The target was a methylated-DNA--[protein]-cysteine S-methyltransferase from Pirellulaceae, possibly a single domain of the full protein. Enzymes of this family repair alkylated guanine in DNA. The site lay along a helix and its neighboring loops, where a nonpolar patch was bordered by charged side chains.

Target sequence: MQNLCYALKHDSPIGPLWSYWTKRGLYRLQWADTAQPEWIVDETLGSASAKSAADKLDVALIAFFAGHAEDFAWVRIDSLGWTPFADKVYRKCREIKPGSTMTYKQLAQRAGNERASRAVGSAMARNRVPIVIPCHRVVSSSGGLSGFSAPGGLETKRLLLELESD

The binder was a nanobody of 118 residues, with the starting sequence: QVQLVESGGGLVQAGGSLRLSCAASGSLSSFIIVGWYRQAPGKERELVAAIVPAKGTTYYADSVKGRFTISRDNAKNTVYLQMNSLKPEDTAVYYCAALERETKDLYWGQGTQVTVSS

Predicted complex (target, then binder):
């Protein structure tokens, strides 16, 4: 059981997003695509801190979709269930600044295992909190786009990169 | 410490107009984004409109698009919400919120009541 204590809907130009929170922080950020499992939220677990952070995320996401170079560094993320390697990959991924990209190999190198590009790809595919962990900024060695699990796939990844390039 | 003061609320008949103001205690350039939220009794607070002061880029919720206009006056450190063609469902307390660039703190005003009678 994920012990989700709060959820908030966020508007976006590519469809509504939902953030899901535990007492430890942001657990999941996902588009309201019905292919995703329904998540049970129990606000009696204590939601005041999560609500405050979710409100802040809401306005920050609006700014982000309006083209503001937002890095979301202030967001505390609940890392429950991540292996030590996945956790390091996600932490290094968050260091990629808006308007910049990194290859899967470069990210593997920064996470301490230059041979682990395939494992980095798997971590990007399983990213629970896209945008905040900017998996859209991780690209193939040729600079091309490869895989993105959000609704719209590669078109969404292209849109996000274009918003940040300006 | 940032302070936001809303004004311009009131009672208006359906089809009418109101202009809300959000006066900031400091420069609008210190904010990443300034937004208007509203909350009707028994409902969750929802974003209505927002502006990125540096770029002038605006956002509108679908329910108000074409009827509401957000704008700014940098000289007066004020953000405006022009609300036209008001409907009873627009009745709510309207709040100004601003995300401060340096601290990433979110500031809220006290709110101003808008009531649209049928």
């Amino acid at each position: 059981m994920q012990n989700l204590c709060y959820a908030l809907k966020h508007d976006s130009p590519i469809g509504p997003l939902w953030s899901y929170w535990t007492k430890r922080g942001l657990y999941r950020l996902q588009w309201a695509d019905t292919a995703q499992p329904e998540w049970i939220v129990d606000e009696t677990l204590g939601s005041a801190s999560a609500k405050s952070a979710a409100d802040k995320l809401d306005v920050a996401l609006i700014a982000f979709f309006a083209g503001h170079a937002e890095d979301f560094a202030w967001v505390r993320i609940d890392s429950l269930g991540w292996t030590p390697f996945a956790d390091k990959v996600y932490r290094k991924c968050r260091e990629i600044k808006p308007g910049s990209t990194m290859t899967y190999k470069q990210l593997a190198q920064r996470a301490g295992n230059e041979r682990a590009s395939r494992a980095v790809g798997s971590a990007m595919a399983r990213n629970r909190v896209p945008i905040v962990i900017p998996c859209h900024r991780v690209v193939s060695s040729s600079g091309g786009l490869s895989g993105f699990s959000a609704p719209g796939g590669l078109e969404t990844k292209r849109l996000l990169l274009e918003l940040e390039s300006d | 410490q940032v302070q936001l003061v809303e004004s311009g609320g009131g009672l208006v008949q359906a089809g009418g107009s109101l202009r809300l103001s959000c006066a900031a205690s400091g420069s609008l350039s210190s904010f990443i984004i300034v937004g208007w939220y509203r909350q009707a009794p028994g409902k969750e607070r929802e974003l209505v409109a927002a502006i990125v002061p540096a770029k002038g880029t605006t956002y509108y919720a679908d329910s108000v698009k074409g009827r509401f206009t957000i704008s700014r006056d940098n000289a007066k450190n004020t953000v405006y919400l022009q609300m036209n063609s008001l409907k009873p469902e627009d009745t709510a307390v309207y709040y100004c919120a601003a995300l401060e660039r340096e601290t990433k703190d979110l500031y809220w005003g006290q709110g101003t009541q808008v009531t649209v009678s049928s």

All structures and binding effects described here were predicted by computation, and none was measured. Residues are numbered sequentially along each chain, not by an antibody scheme.

In the starting model, binder residues I33, Y37, L47 and L99 covered the nonpolar patch formed by target V59, A60, I62 and A63. Around it, binder R45 and K104 made salt bridges to target D55 and E70, while binder Y37 and Y59 hydrogen-bonded to target D58 and D11. Each round applied one edit to the parent, the best design up to that point.

The first round tested T57→I in CDR2, which underperformed the parent in silico. Both threonine and isoleucine rested against target A66, so the larger side chain found no new partner. Giving up a hydroxyl near the edge of the interface may have carried a cost, but the contacts did not reveal one.

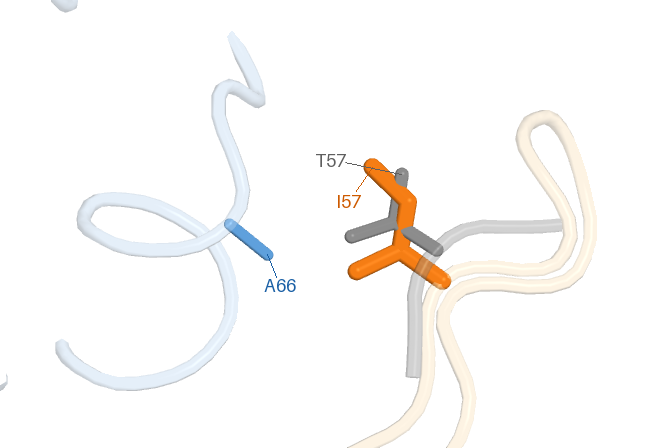
Binder edit T57→I beside target A66, with the old side chain in gray, the new one in orange and the target in blue. Only one of the repeated predictions is pictured each time, with dashes for its possible hydrogen bonds; a bond that most other predictions lack is treated as absent in the text.

In round two, Y59→L in CDR2 was disfavored by the calculation. The tyrosine had hydrogen-bonded to target D11 and lain against both D11 and I62. Leucine kept I62 and reached A66, but had no donor to offer the aspartate. Binder I33 also lost contact with target V59, and binder W108 with target D55. Nonpolar packing apparently could not replace the polar link.

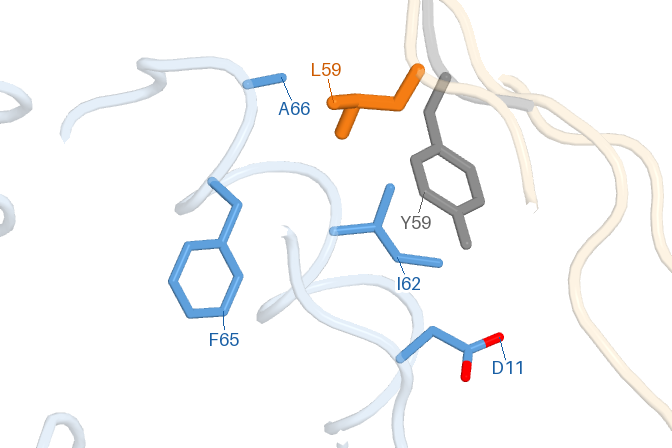
Binder edit Y59→L with target D11, I62, F65 and A66.

The next edit, A50→D in CDR2, underperformed by a wide margin in silico. The alanine had only grazed target I62, and the aspartate variant could not be placed on the target with confidence. A carboxylate beside that nonpolar residue would probably have to shed water without gaining a partner.

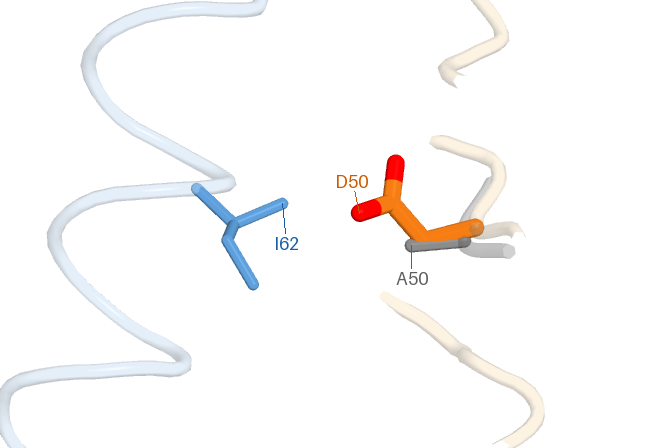
Binder edit A50→D near target I62.

Round four turned to CDR3, where the calculation strongly disfavored L106→N. Leucine had lain against target D55, K56 and V59, whereas asparagine left the binding mode uncertain. Even charged residues have nonpolar carbons along their side chains, and these may have suited leucine better than a polar amide.

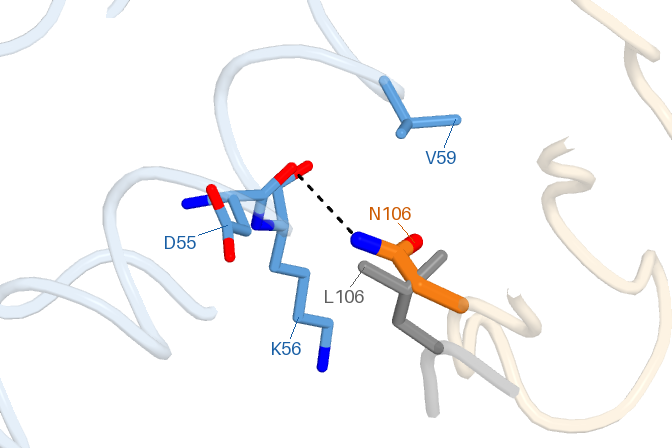
Binder edit L106→N with target D55, K56 and V59.

With R101→E, also in CDR3, the design greatly outperformed its parent in silico. Arginine and glutamate each made only glancing contact with target H68, so direct contacts did not explain the gain. The charge reversal may have altered local electrostatics or the preferred shape of the loop. This edit was carried forward in the new parent.

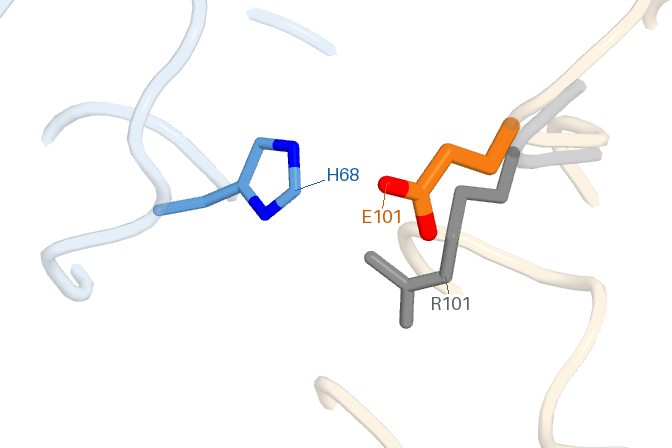
Binder edit R101→E near target H68.

Round six introduced L106→S, which was heavily disfavored by the calculation. In the updated parent, the leucine rested on target D55 and K56. Serine yielded no reliable model of the complex, plausibly because so small and polar a side chain could not cover the same surface.

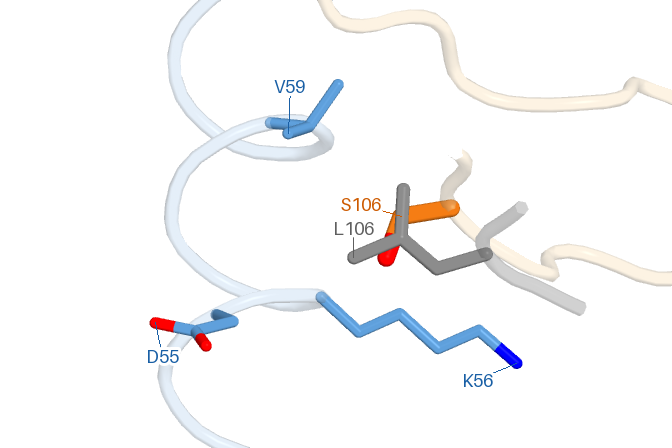
Binder edit L106→S with target D55, K56 and V59.

In round seven, V52→W in CDR2 underperformed severely in silico. Valine had sat against target A63, but with tryptophan no dependable arrangement of the two proteins emerged. The rigid indole was probably too bulky for the space beside the helix.

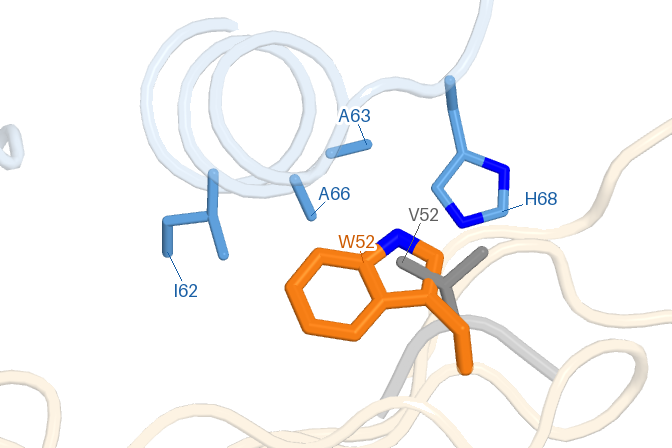
Binder edit V52→W with target I62, A63, A66 and H68.

At the same position, V52→T performed about as well as the parent in silico. Threonine, similar in shape to valine but more polar, left target A63 and only brushed A66. A hydrogen bond that binder K55 made in the parent, to the backbone of target G67, also disappeared. Neither contact seemed essential, and the parent was retained.

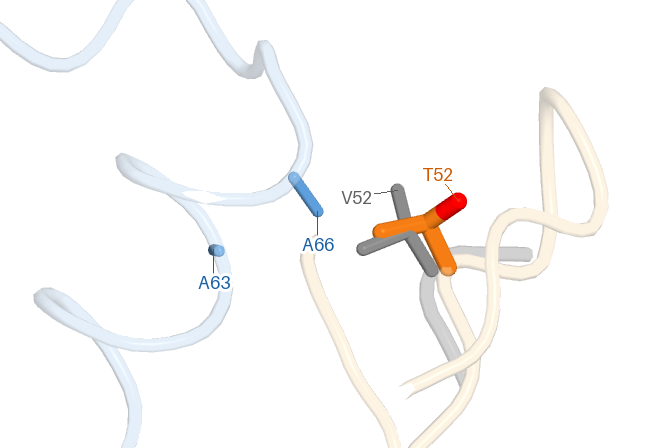
Binder edit V52→T with target A63 and A66.

The calculation neither favored nor disfavored Y59→H in round nine. Histidine preserved the hydrogen bond to target D11 and the packing against D11 and I62. Elsewhere, binder Y37 gained packing against target D58, while binder E44 came near the similarly charged target E43. Taken with the leucine result, this suggested that binder position 59 needed a ring capable of hydrogen bonding, though not necessarily tyrosine. The parent stayed unchanged.

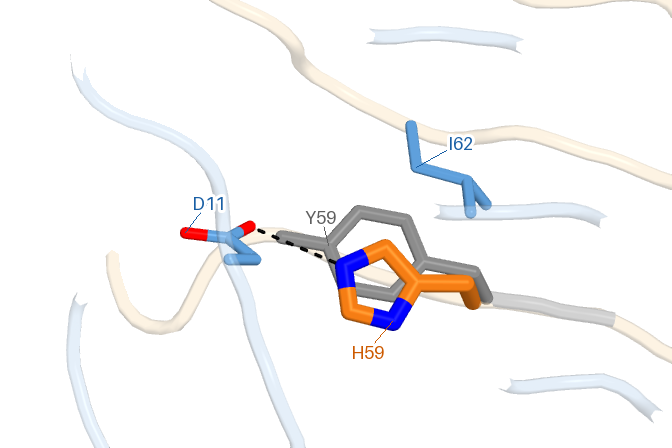
Binder edit Y59→H with target D11 and I62.

In round ten, L106→Q underperformed in silico. Glutamine held on to target K56 but lost D55. Binder Y37 gave up both its hydrogen bond to target D58 and its contact with V59, and binder L47 came away from target I62. Binder K55 gained packing on target G67, and binder E101 a hydrogen bond to target H68, but these evidently did not offset the loosening of the framework.

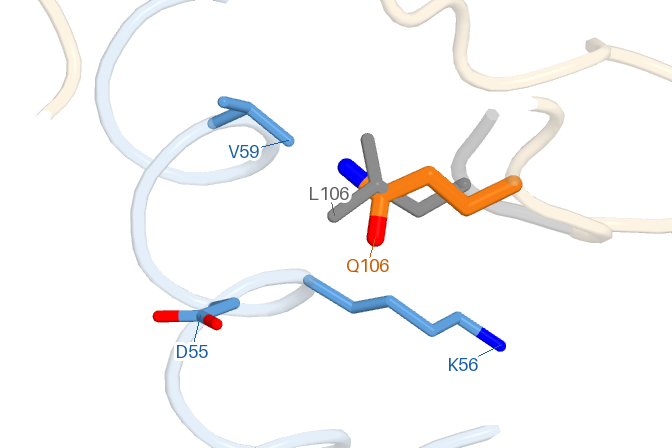
Binder edit L106→Q with target D55, K56 and V59.

The following round tested I33→W in CDR1, and the calculation sharply disfavored it. Isoleucine had fitted among target V59, I62 and A63, at the center of the nonpolar patch. The tryptophan variant had no trustworthy bound structure, which suggested that this position had little room for extra bulk.

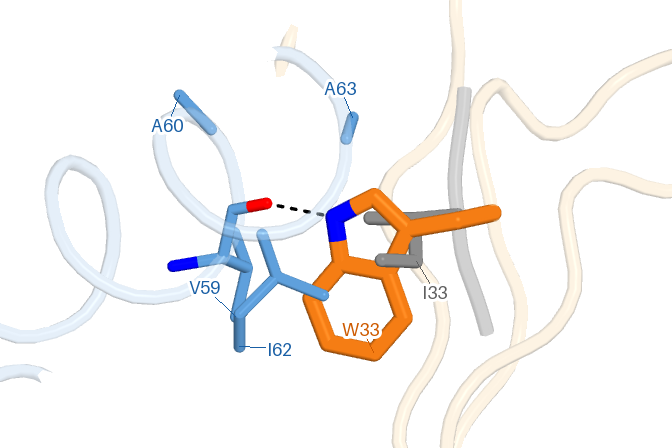
Binder edit I33→W with target V59, A60, I62 and A63.

Round twelve's edit, K55→T in CDR2, left performance in silico essentially unchanged. The lysine had donated a hydrogen bond to the backbone of target G67, while the shorter threonine made no persistent contact. Such peripheral bonds compete with water and often contribute little, as seemed to be the case here. The parent kept its lysine.

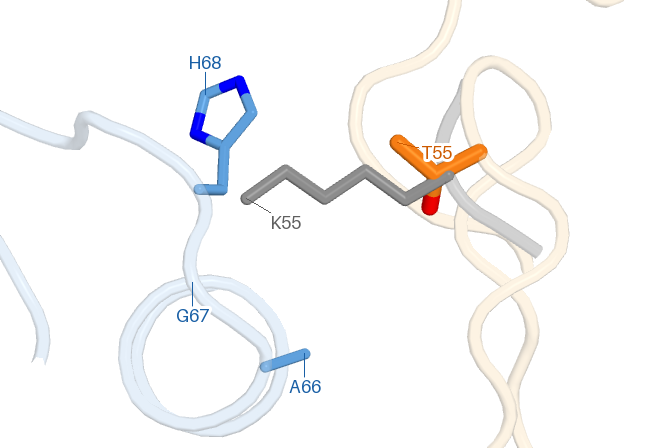
Binder edit K55→T with target A66, G67 and H68.

In round thirteen, V52→L was favored by the calculation. Where valine had packed against target A63 alone, leucine spanned A63 and A66, although binder T57 lost its own contact with A66. The position thus appeared to reward a modest nonpolar extension while rejecting the bulk of tryptophan. The new parent carried both V52→L and R101→E.

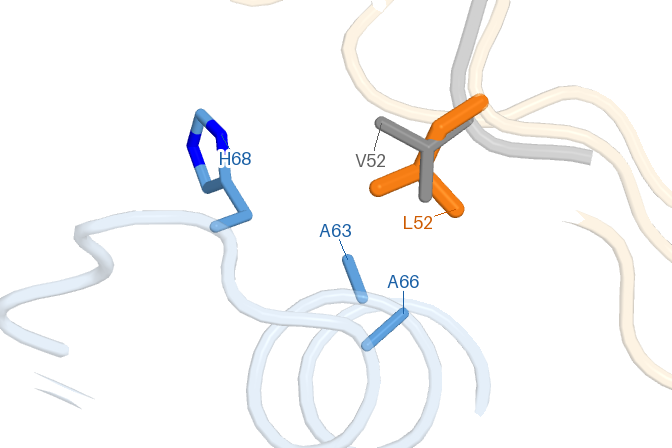
Binder edit V52→L with target A63, A66 and H68.

Round fourteen tried L106→I, which underperformed markedly in silico. Leucine had contacted target D55 and K56, whereas its isomer contacted K56 and V59. That shift alone hardly accounted for so large a penalty. Because isoleucine branches closer to the backbone, the result implied that shape mattered here as well as hydrophobicity.

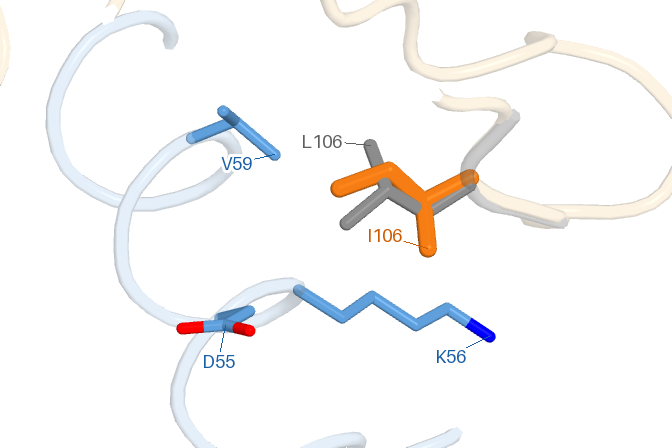
Binder edit L106→I with target D55, K56 and V59.

In round fifteen, the calculation strongly disfavored L106→K. Leucine's packing against target D55 and K56 gave way to a complex that could not be modelled confidently. Lysine might have paired with the aspartate, but it also brought positive charge toward target K56 and lacked the branched, nonpolar tip that this position seemed to require.

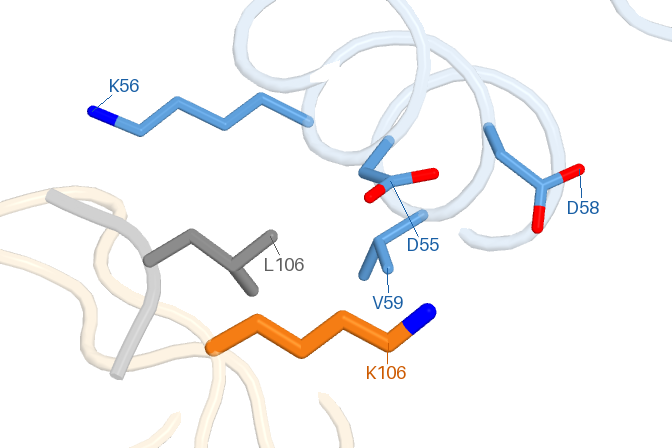
Binder edit L106→K with target D55, K56, D58 and V59.

The best design overall was V52→L/R101→E, which far outperformed the starting nanobody in silico and had a confidently predicted interface. Its sequence was: QVQLVESGGGLVQAGGSLRLSCAASGSLSSFIIVGWYRQAPGKERELVAAILPAKGTTYYADSVKGRFTISRDNAKNTVYLQMNSLKPEDTAVYYCAALEEETKDLYWGQGTQVTVSS

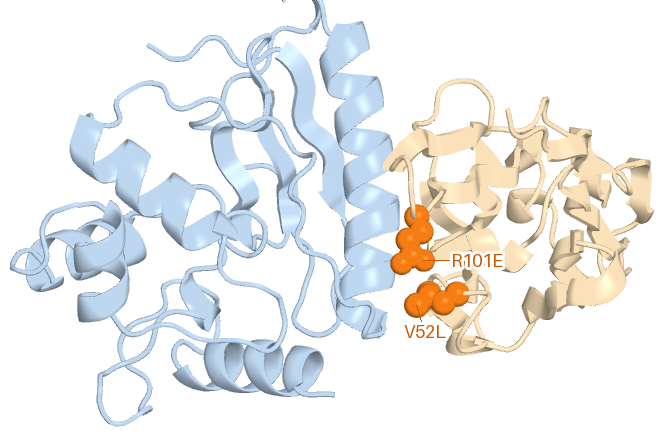
The final complex, with the target in pale blue, the binder in pale orange and the side chains changed by V52→L/R101→E as orange spheres.

For this target, the predictions favored closely fitted nonpolar side chains along the helix. Binder I33, L47 and L99 covered the patch from target V59 to A63, and L52 extended that cover to A66. At binder position 106, against target D55 and K56, leucine was preferred to every replacement tried.

Around that core, the predictions favored tyrosine or histidine at binder position 59, hydrogen-bonded to target D11, and glutamate over arginine at position 101, for reasons that remained unclear. Binder Y37, R45 and K104 supplied polar links to target D58, D55 and E70, though none was tested by an edit, while binder K55 appeared dispensable. The changes to avoid, by these calculations, were tryptophan at binder position 33 or 52, aspartate at 50, isoleucine at 57, leucine at 59, and polar, charged or differently branched side chains at 106.